Interviewer: The site on our target, the tRNA threonylcarbamoyladenosine biosynthesis protein TsaE from Bacillota, sets greasy and aromatic side chains among many acidic ones. A binder has to cover the nonpolar surface without stranding those charges away from water.

The target sequence is: MDIVTQSEQETINLGMVIGSALHSGDVLALHGDLGAGKTHFVQGIARGMGIDANVVSPTFTILNFYEHDIPLQHFDFYRLEEEYELDDLGFDDYITSGVTVIEWSEKFSDRLPDDALHITIKKTSLTGRVFQFQFIGDRWLQVEKEVQKYAISH

The starting minibinder, of 65 residues, is: QESRRERRRRLYERIYRRLQPAYERAERNLRDSPDDPELPPKYEEKLRIYREIKERLLEALEELR

Backbone model:
């Protein structure tokens, strides 16, 4: 399923729609180049979850987590060198107890649940983006419904 | 029946107990690094990352008191 956004605000709004439908234990894998809008999208997700915090890129911190009733954990695997570093960080414990968003998950793709939501973000212009969703399994039915509603009205 | 706050506190305590020996291992590796100019910066970056996560875990644990 492909969704088009034409601005940063539309990207944030799409994130908000998705964030409102997420549950504890949900894992999202974000794919896309630098500058694709991943951080703005995660800001939308956080707002949709009711988290009132500024989201910043985890590229150099590896993990940014945002405490809330359902916490948000934002990973970037790019700078990890070895898979055991995920064990050191407690990765498996995080993914069972909050919403987890992972950038560069390709680096250790075997660590993701089989039913993780894969979202690819492609630049089409300075402000335009295409979001490609891969829904696997039944856990994403509510999210898919909300994304479809967004697509009809945009 | 364990409350949501208690589960999160136990989670963060468990992660902290795992991260502390990893941090100490990185300290030893930095101290014992061979004369290779690439190894000390790698361990220094790992220490920075682990220290920041440890500090955030302690802050979260304080908030969950």
């Amino acid at each position: 399923m492909d969704i088009v956004t034409q601005s940063e605000q539309e990207t944030i709004n799409l994130g908000m729609v998705i964030g409102s439908a997420l549950h504890s234990g949900d894992v999202l894998a974000l794919h896309g180049d630098l500058g694709a809008g991943k951080t703005h999208f995660v800001q939308g997700i956080a707002r949709g979850m009711g988290i009132d915090a500024n989201v910043v890129s985890p590229t150099f911190t590896i993990l940014n987590f945002y405490e809330h009733d359902i916490p948000l954990q934002h990973f970037d695997f790019y700078r990890l060198e070895e898979e055991y570093e995920l064990d050191d960080l407690g990765f498996d414990d995080y993914i069972t107890s909050g919403v987890t968003v992972i950038e560069w998950s390709e680096k250790f793709s075997d660590r993701l649940p089989d039913d993780a939501l894969h979202i690819t973000i492609k630049k089409t212009s300075l402000t335009g983006r295409v979001f490609q969703f891969q829904f696997i399994g039944d856990r994403w039915l509510q999210v898919e419904k909300e994304v479809q509603k967004y697509a009809i009205s945009h | 029946q364990e409350s949501r706050r208690e589960r999160r506190r136990r989670l963060y305590e468990r992660i902290y107990r795992r991260l502390q020996p990893a941090y100490e291992r990185a300290e030893r590796n930095l101290r014992d690094s061979p004369d290779d100019p690439e190894l000390p910066p790698k361990y220094e970056e790992k220490l920075r990352i682990y220290r920041e996560i440890k500090e955030r875990l302690l802050e979260a644990l304080e908030e969950l008191r």

How do they meet?

Designer: All the structures and binding effects here come from computation, not from measurement. The binder lays two helices on the site. On helix 1, R8, R14 and R25 form salt bridges with the target's E67, D93 and D88, while Y12 and I15 rest against its F65 and Y94. Helix 2 runs from the target's R79 and E85, past its I62 and L89, to its F65.

Interviewer: What consequence does the mutation E45R have for binding?

Designer: Predicted binding becomes stronger. On helix 2, E45 forms a salt bridge with the target's R79. Arginine reverses the charge, pairs with the target's E81 and E85, and hydrogen bonds to the backbone of R79. Elsewhere, binder I53 gains contact with target L89, and binder R48 loses a hydrogen bond to the backbone of target F60. The original salt bridge looks sensible alone, but the acidic surroundings probably suit a positive residue better. This design becomes the running best.

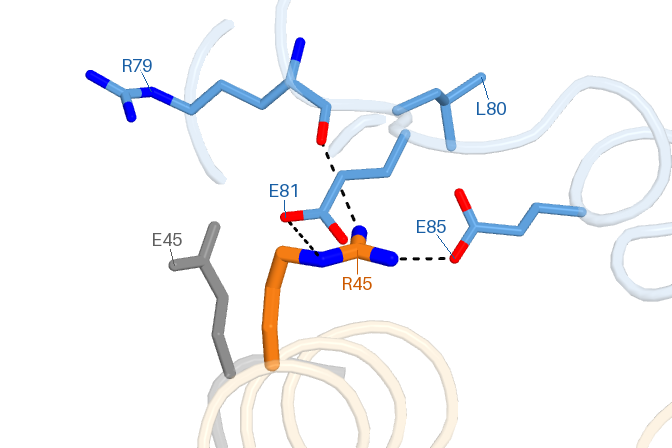
E45R beside target R79, E81 and E85, with the old side chain gray, the new one orange and the target's residues blue. Throughout, dashed lines are the polar contacts of just the one model drawn; a bond that most other predictions lack is treated as absent in the text.

Interviewer: With R18H, does the binder become less sticky toward the target?

Designer: Yes, it is predicted to be far less sticky. In the running best, R18 on helix 1 lies against target D88 and forms a salt bridge with target D93. The variant has no reliable placement, so I can only infer that histidine, shorter and mostly neutral, fails to replace that pairing. R18 stays.

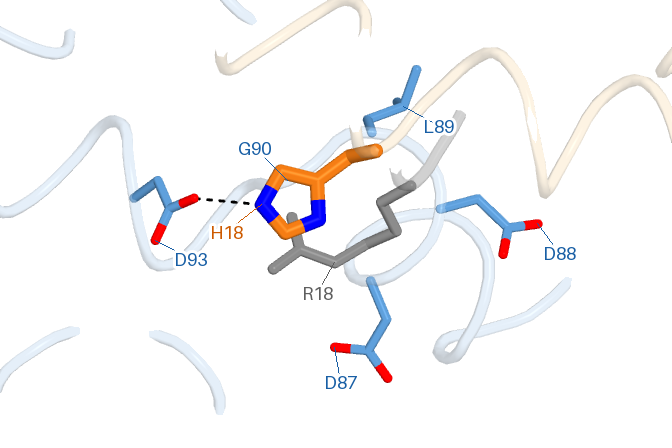
R18H with target D87, D88 and D93.

Interviewer: Is binding better after R56F, or not?

Designer: No, modelled binding is far worse. R56, on helix 2, leans on the target's F65 and hydrogen bonds to its N64 and the backbone of its L63. A ring next to F65 might seem attractive, but phenylalanine's side chain cannot donate those bonds. That may be the cost, although the new complex is too uncertain to show it. The mutation is dropped.

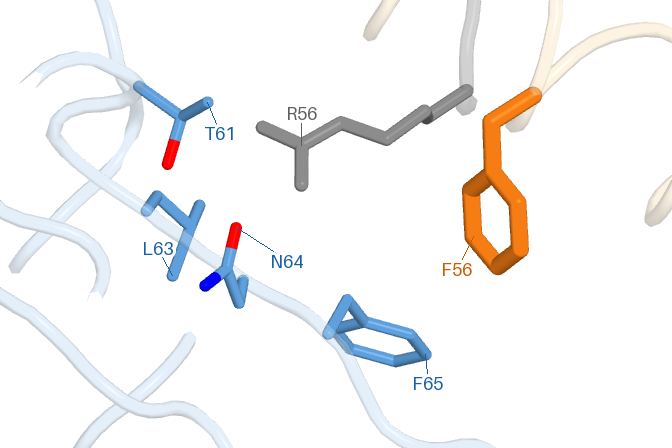
R56F with target L63, N64 and F65.

Interviewer: Where does the I49Y design land relative to the running best?

Designer: Far below it in predicted binding. I49 on helix 2 makes a nonpolar contact with the target's I62. Tyrosine brings a larger ring and a polar tip that may not fit there, but no dependable pose emerges to check this. I49 is kept.

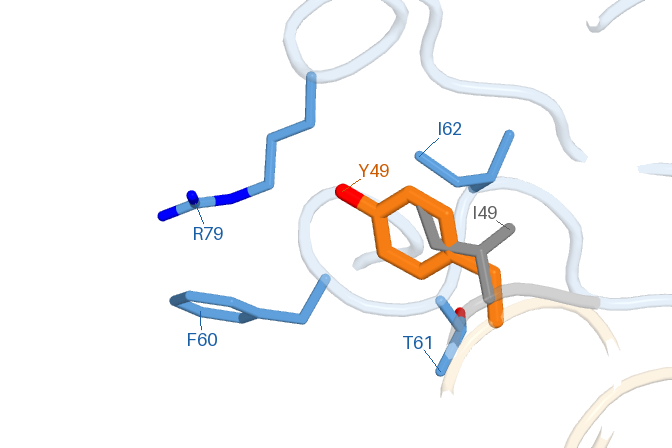
I49Y with target F60, I62 and R79.

Interviewer: Does R18Y leave the affinity intact?

Designer: No, predicted affinity drops sharply. Tyrosine reaches farther than histidine but has no positive charge for the salt bridge with target D93. Its own contacts are unresolved, so the missing charge is only a likely cause. The running best is unchanged.

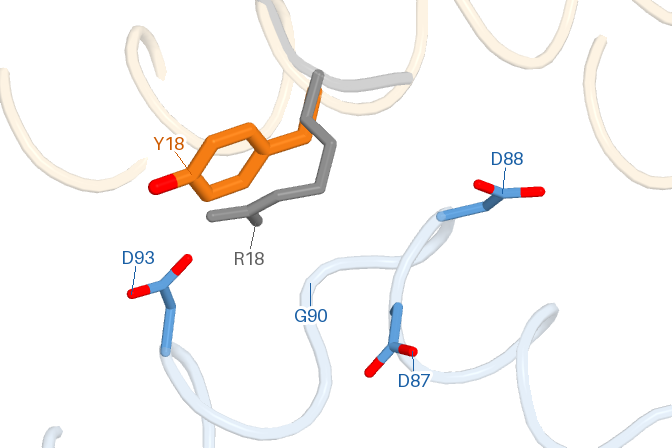
R18Y laid onto the earlier design's pose, with target D87, D88 and D93.

Interviewer: What do L19Y, R56W and A60I together do to binding?

Designer: Computed binding becomes much weaker. L19 on helix 1 only grazes the target's D88 and L89, while R56 and A60 on helix 2 both sit against its F65. All three replacements add bulk, and the arginine that bonds to target L63 and N64 is gone. Crowding or lost hydrogen bonds could be responsible, but the variant cannot be placed with confidence and no single mutation can be blamed. None is kept.

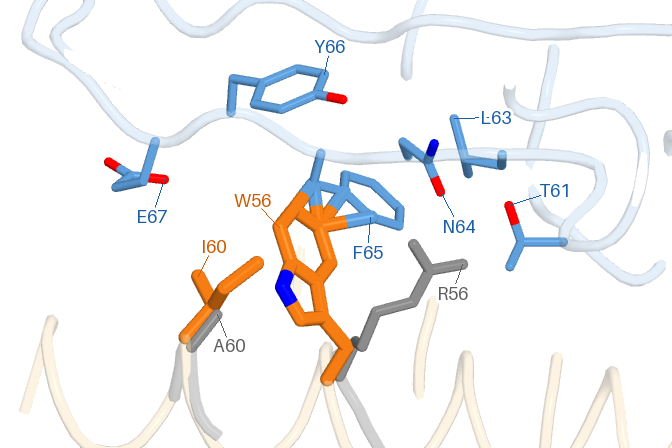
R56W and A60I with target L63, N64, F65 and E67.

Interviewer: Is binding better after R51G?

Designer: Yes, far better in the prediction. Neither arginine nor glycine at this helix 2 position keeps a steady contact with the target. The differences appear on helix 1, where R8 settles against the target's E67 and D69 and hydrogen bonds to the D69 backbone, while binder R4 stops resting against D69. These shifts don't readily explain so large a gain, especially as glycine usually destabilizes a helix. R51G joins E45R in the running best.

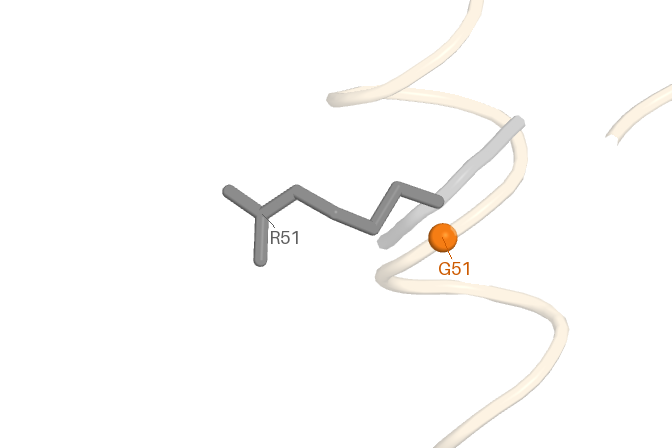
R51G, with no target residue close enough to be drawn.

Interviewer: Where does a design with I15Q, R18H and I53V land?

Designer: Far below the running best, as modelled. Binder I15 lies against target D93 and Y94, whereas glutamine touches target L63 and makes a backbone hydrogen bond with Y94. Binder H18 hydrogen bonds to D93 in place of the salt bridge. On helix 2, I53 covers target L63 and L89, but valine meets target T61 instead.

Elsewhere, binder R7 gains a salt bridge with target D69, binder R8 loses its hold on target D69 and P71, and binder R48 comes close to the like charge of target R79. Poorer nonpolar packing and charge pairing may both contribute. All three mutations are discarded.

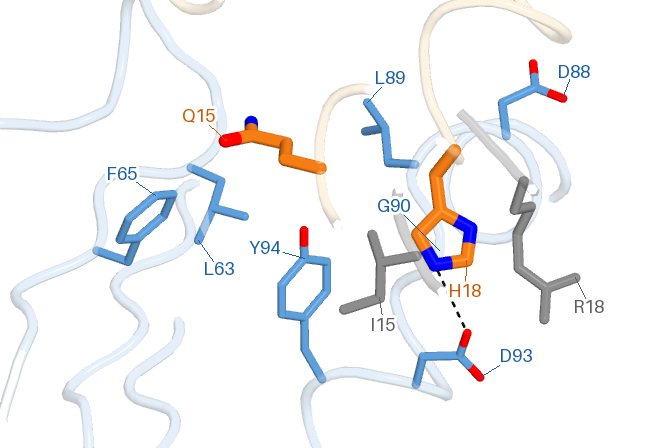
R18H and I15Q with target L63, L89, D93 and Y94.

Interviewer: Does affinity hold up with E52W?

Designer: No, computed affinity falls steeply. E52 on helix 2 hardly reaches the target's T61, and tryptophan makes fuller contact with it. That doesn't explain the loss, but it shows that added contact need not improve a design. E52 remains.

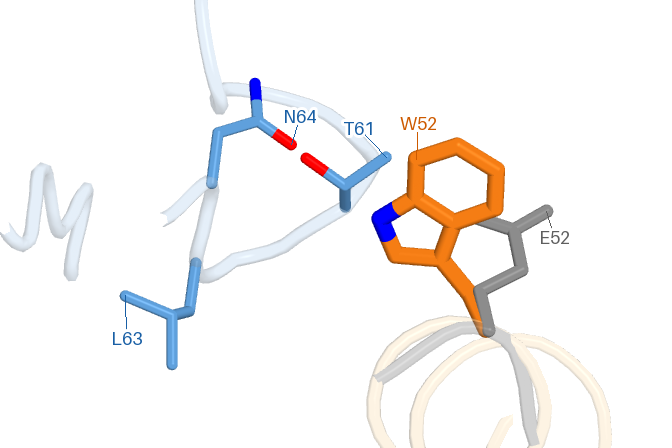
E52W with target T61, L63 and N64.

Interviewer: What consequence does R18Y have now that the binder carries G51?

Designer: Binding is again predicted to be much weaker. Arginine's contact with target D88 and salt bridge with target D93 give way to a complex with no trustworthy arrangement. The same result in both backgrounds suggests a problem local to position 18, and the arginine is retained.

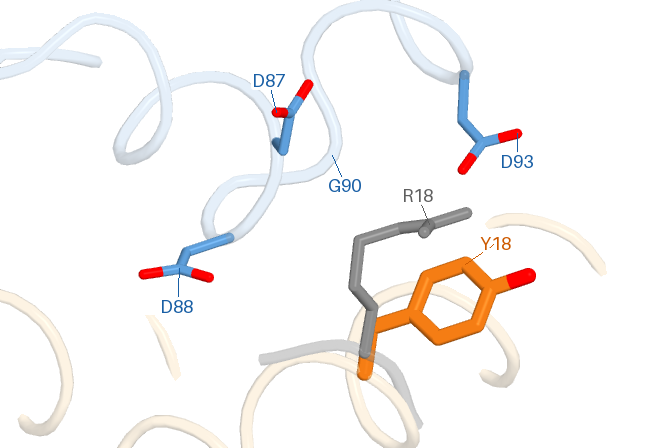
R18Y superimposed on the earlier design's pose, with target D88, G90 and D93.

Interviewer: Does E63N make the binder less sticky?

Designer: No, it is expected to be about equally sticky. E63, near the end of helix 2, just brushes the target's E67, and asparagine makes no lasting contact. Binder R8 also loses its packing against target D69. Removing a negative charge near an acid might have helped, but this position is probably too peripheral. The running best keeps E63.

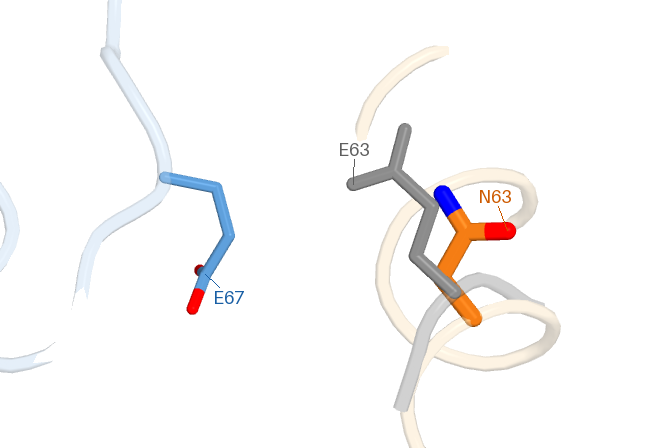
E63N with target E67.

Interviewer: Is binding better after L11I, Y12W and I15D, or not?

Designer: No, it is predicted to be far worse. On helix 1, L11 touches target D93, Y12 lies on target F65 and hydrogen bonds to target E67, and I15 meets target D93 and Y94. The variant's pose is uncertain. Aspartate at 15 would put a negative charge beside D93, a plausible penalty, but the other mutations may also disturb the fit. None is carried forward.

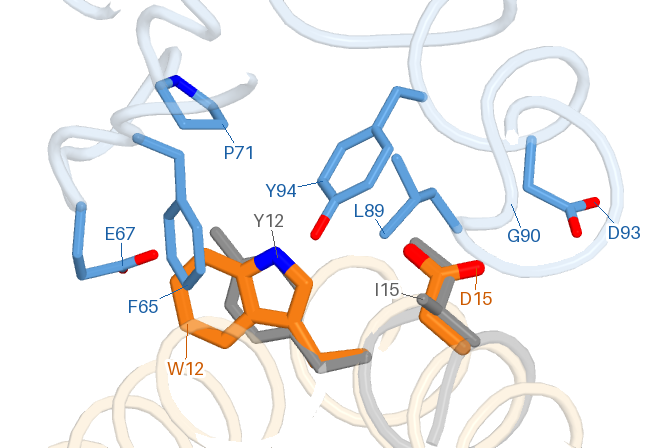
I15D and Y12W laid onto the earlier design's pose, with target F65, E67, D93 and Y94.

Interviewer: Where does R18H alone land against the present running best?

Designer: Below it in modelled binding. Histidine only skims the target's D87, D88 and D93, where arginine rests on D88 and pairs with D93. This supports the inference that the position needs both reach and positive charge, and R18 stays.

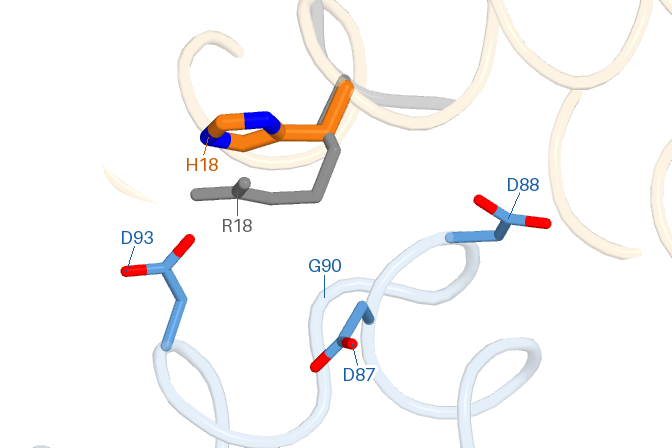
R18H with target D87, D88, G90 and D93.

Interviewer: Do R18F, L57Y and L64F leave the affinity intact?

Designer: No, expected affinity drops a long way. R18F removes the charge that pairs with target D93. On helix 2, L57 sits against target F65 and L64 lightly touches target E67, and both become larger rings. There is no credible pose to inspect. The loss fits the other substitutions at 18, though the three effects cannot be separated. The design is set aside.

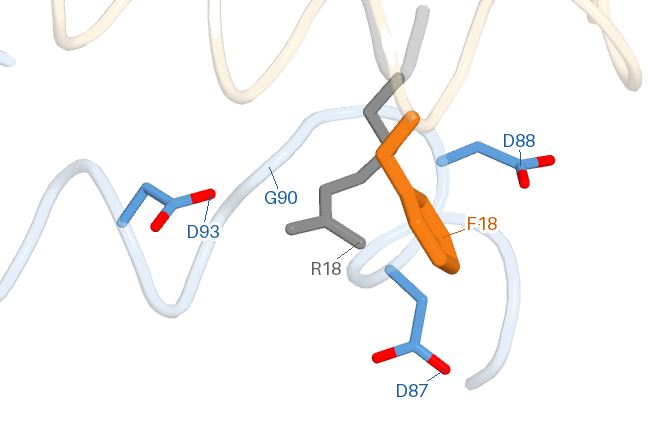
R18F laid onto the earlier design's pose, with target D87, D88 and D93.

Interviewer: What happens to binding with L19V, K42R and I53H?

Designer: It is predicted to become stronger. Binder I53 contacts the target's L63 and L89. Histidine keeps both, adds the target's F65 and Y94, and hydrogen bonds to Y94. On helix 1, V19 sits against L89, which leucine only grazes. On helix 2, R42 scarcely reaches target E81, like the lysine before it. Binder K46 also gains a salt bridge with target E85, while binder R8 loses packing against target D69.

A flat ring with polar nitrogens plausibly suits a nonpolar patch that includes a tyrosine, but the gain belongs to the three mutations together. All enter the running best.

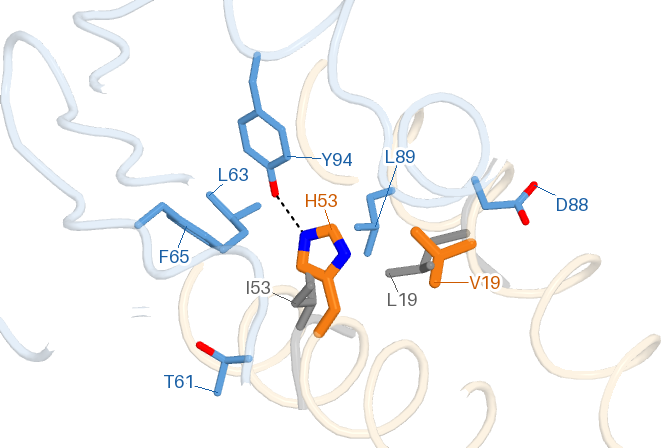
I53H and L19V with target L63, F65, L89 and Y94.

Interviewer: With H53V, does the binder become less sticky?

Designer: Yes, far less sticky by the prediction. Valine keeps the target's L63 and L89 and picks up its I62, but loses F65 and Y94, hydrogen bond included. Binder Y50 and E52 gain contacts with target E85 and T61. However, binder R4 loses a salt bridge with target D69, and binder R56 loses a hydrogen bond to the F65 backbone. This single mutation favors histidine over valine, probably for its reach and hydrogen bonding, though it doesn't isolate histidine's advantage over isoleucine. H53 stays.

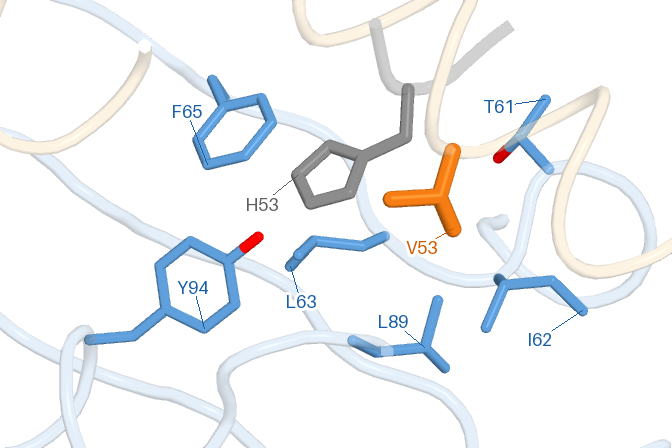
H53V with target I62, L63, F65, L89 and Y94.

Interviewer: Which design is best overall?

Designer: The one carrying L19V, K42R, E45R, R51G and I53H. It is predicted to bind far better than the start, with a confidently modelled interface.

Its sequence is: QESRRERRRRLYERIYRRVQPAYERAERNLRDSPDDPELPPRYERKLRIYGEHKERLLEALEELR

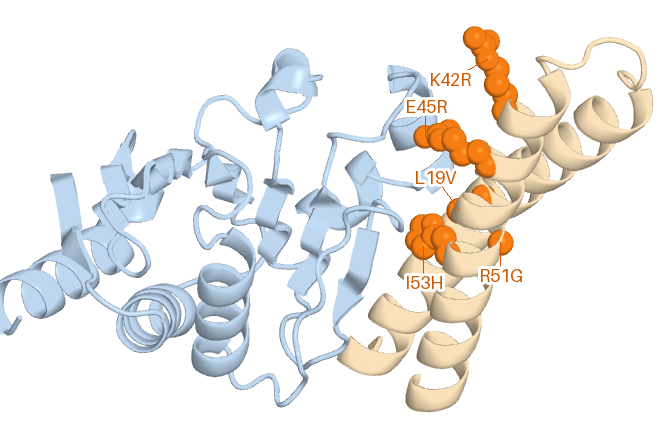
The whole final complex, with the target pale blue, the binder pale orange and the side chains that differ from the start as orange spheres.

Interviewer: What does this target want from a binder?

Designer: The predictions favor long, positive side chains facing the target's acids. The clearest cases are binder R45 with target E81 and E85, and binder R18 with target D93. The binder's R4, R8, R14, R25 and K46 make further salt bridges, though no mutation tests them.

In the middle, they favor close packing combined with hydrogen bonds. The binder's aliphatic I15, V19 and I49 meet the target's Y94, L89 and I62, and binder L57 and A60 cover target F65. The binder's Y12, Y50, H53 and R56 pack while bonding to the target's E67, D88, Y94 and F65 backbone, respectively. Glycine at binder position 51 is favored too, for unclear reasons that may not transfer to another scaffold.

The predictions argue against rings in place of the binder's R18 or R56, bulky aromatics at 49 or 52, and valine at 53. Polar or acidic residues at 15 also look unfavorable, although that evidence comes only from combined mutations.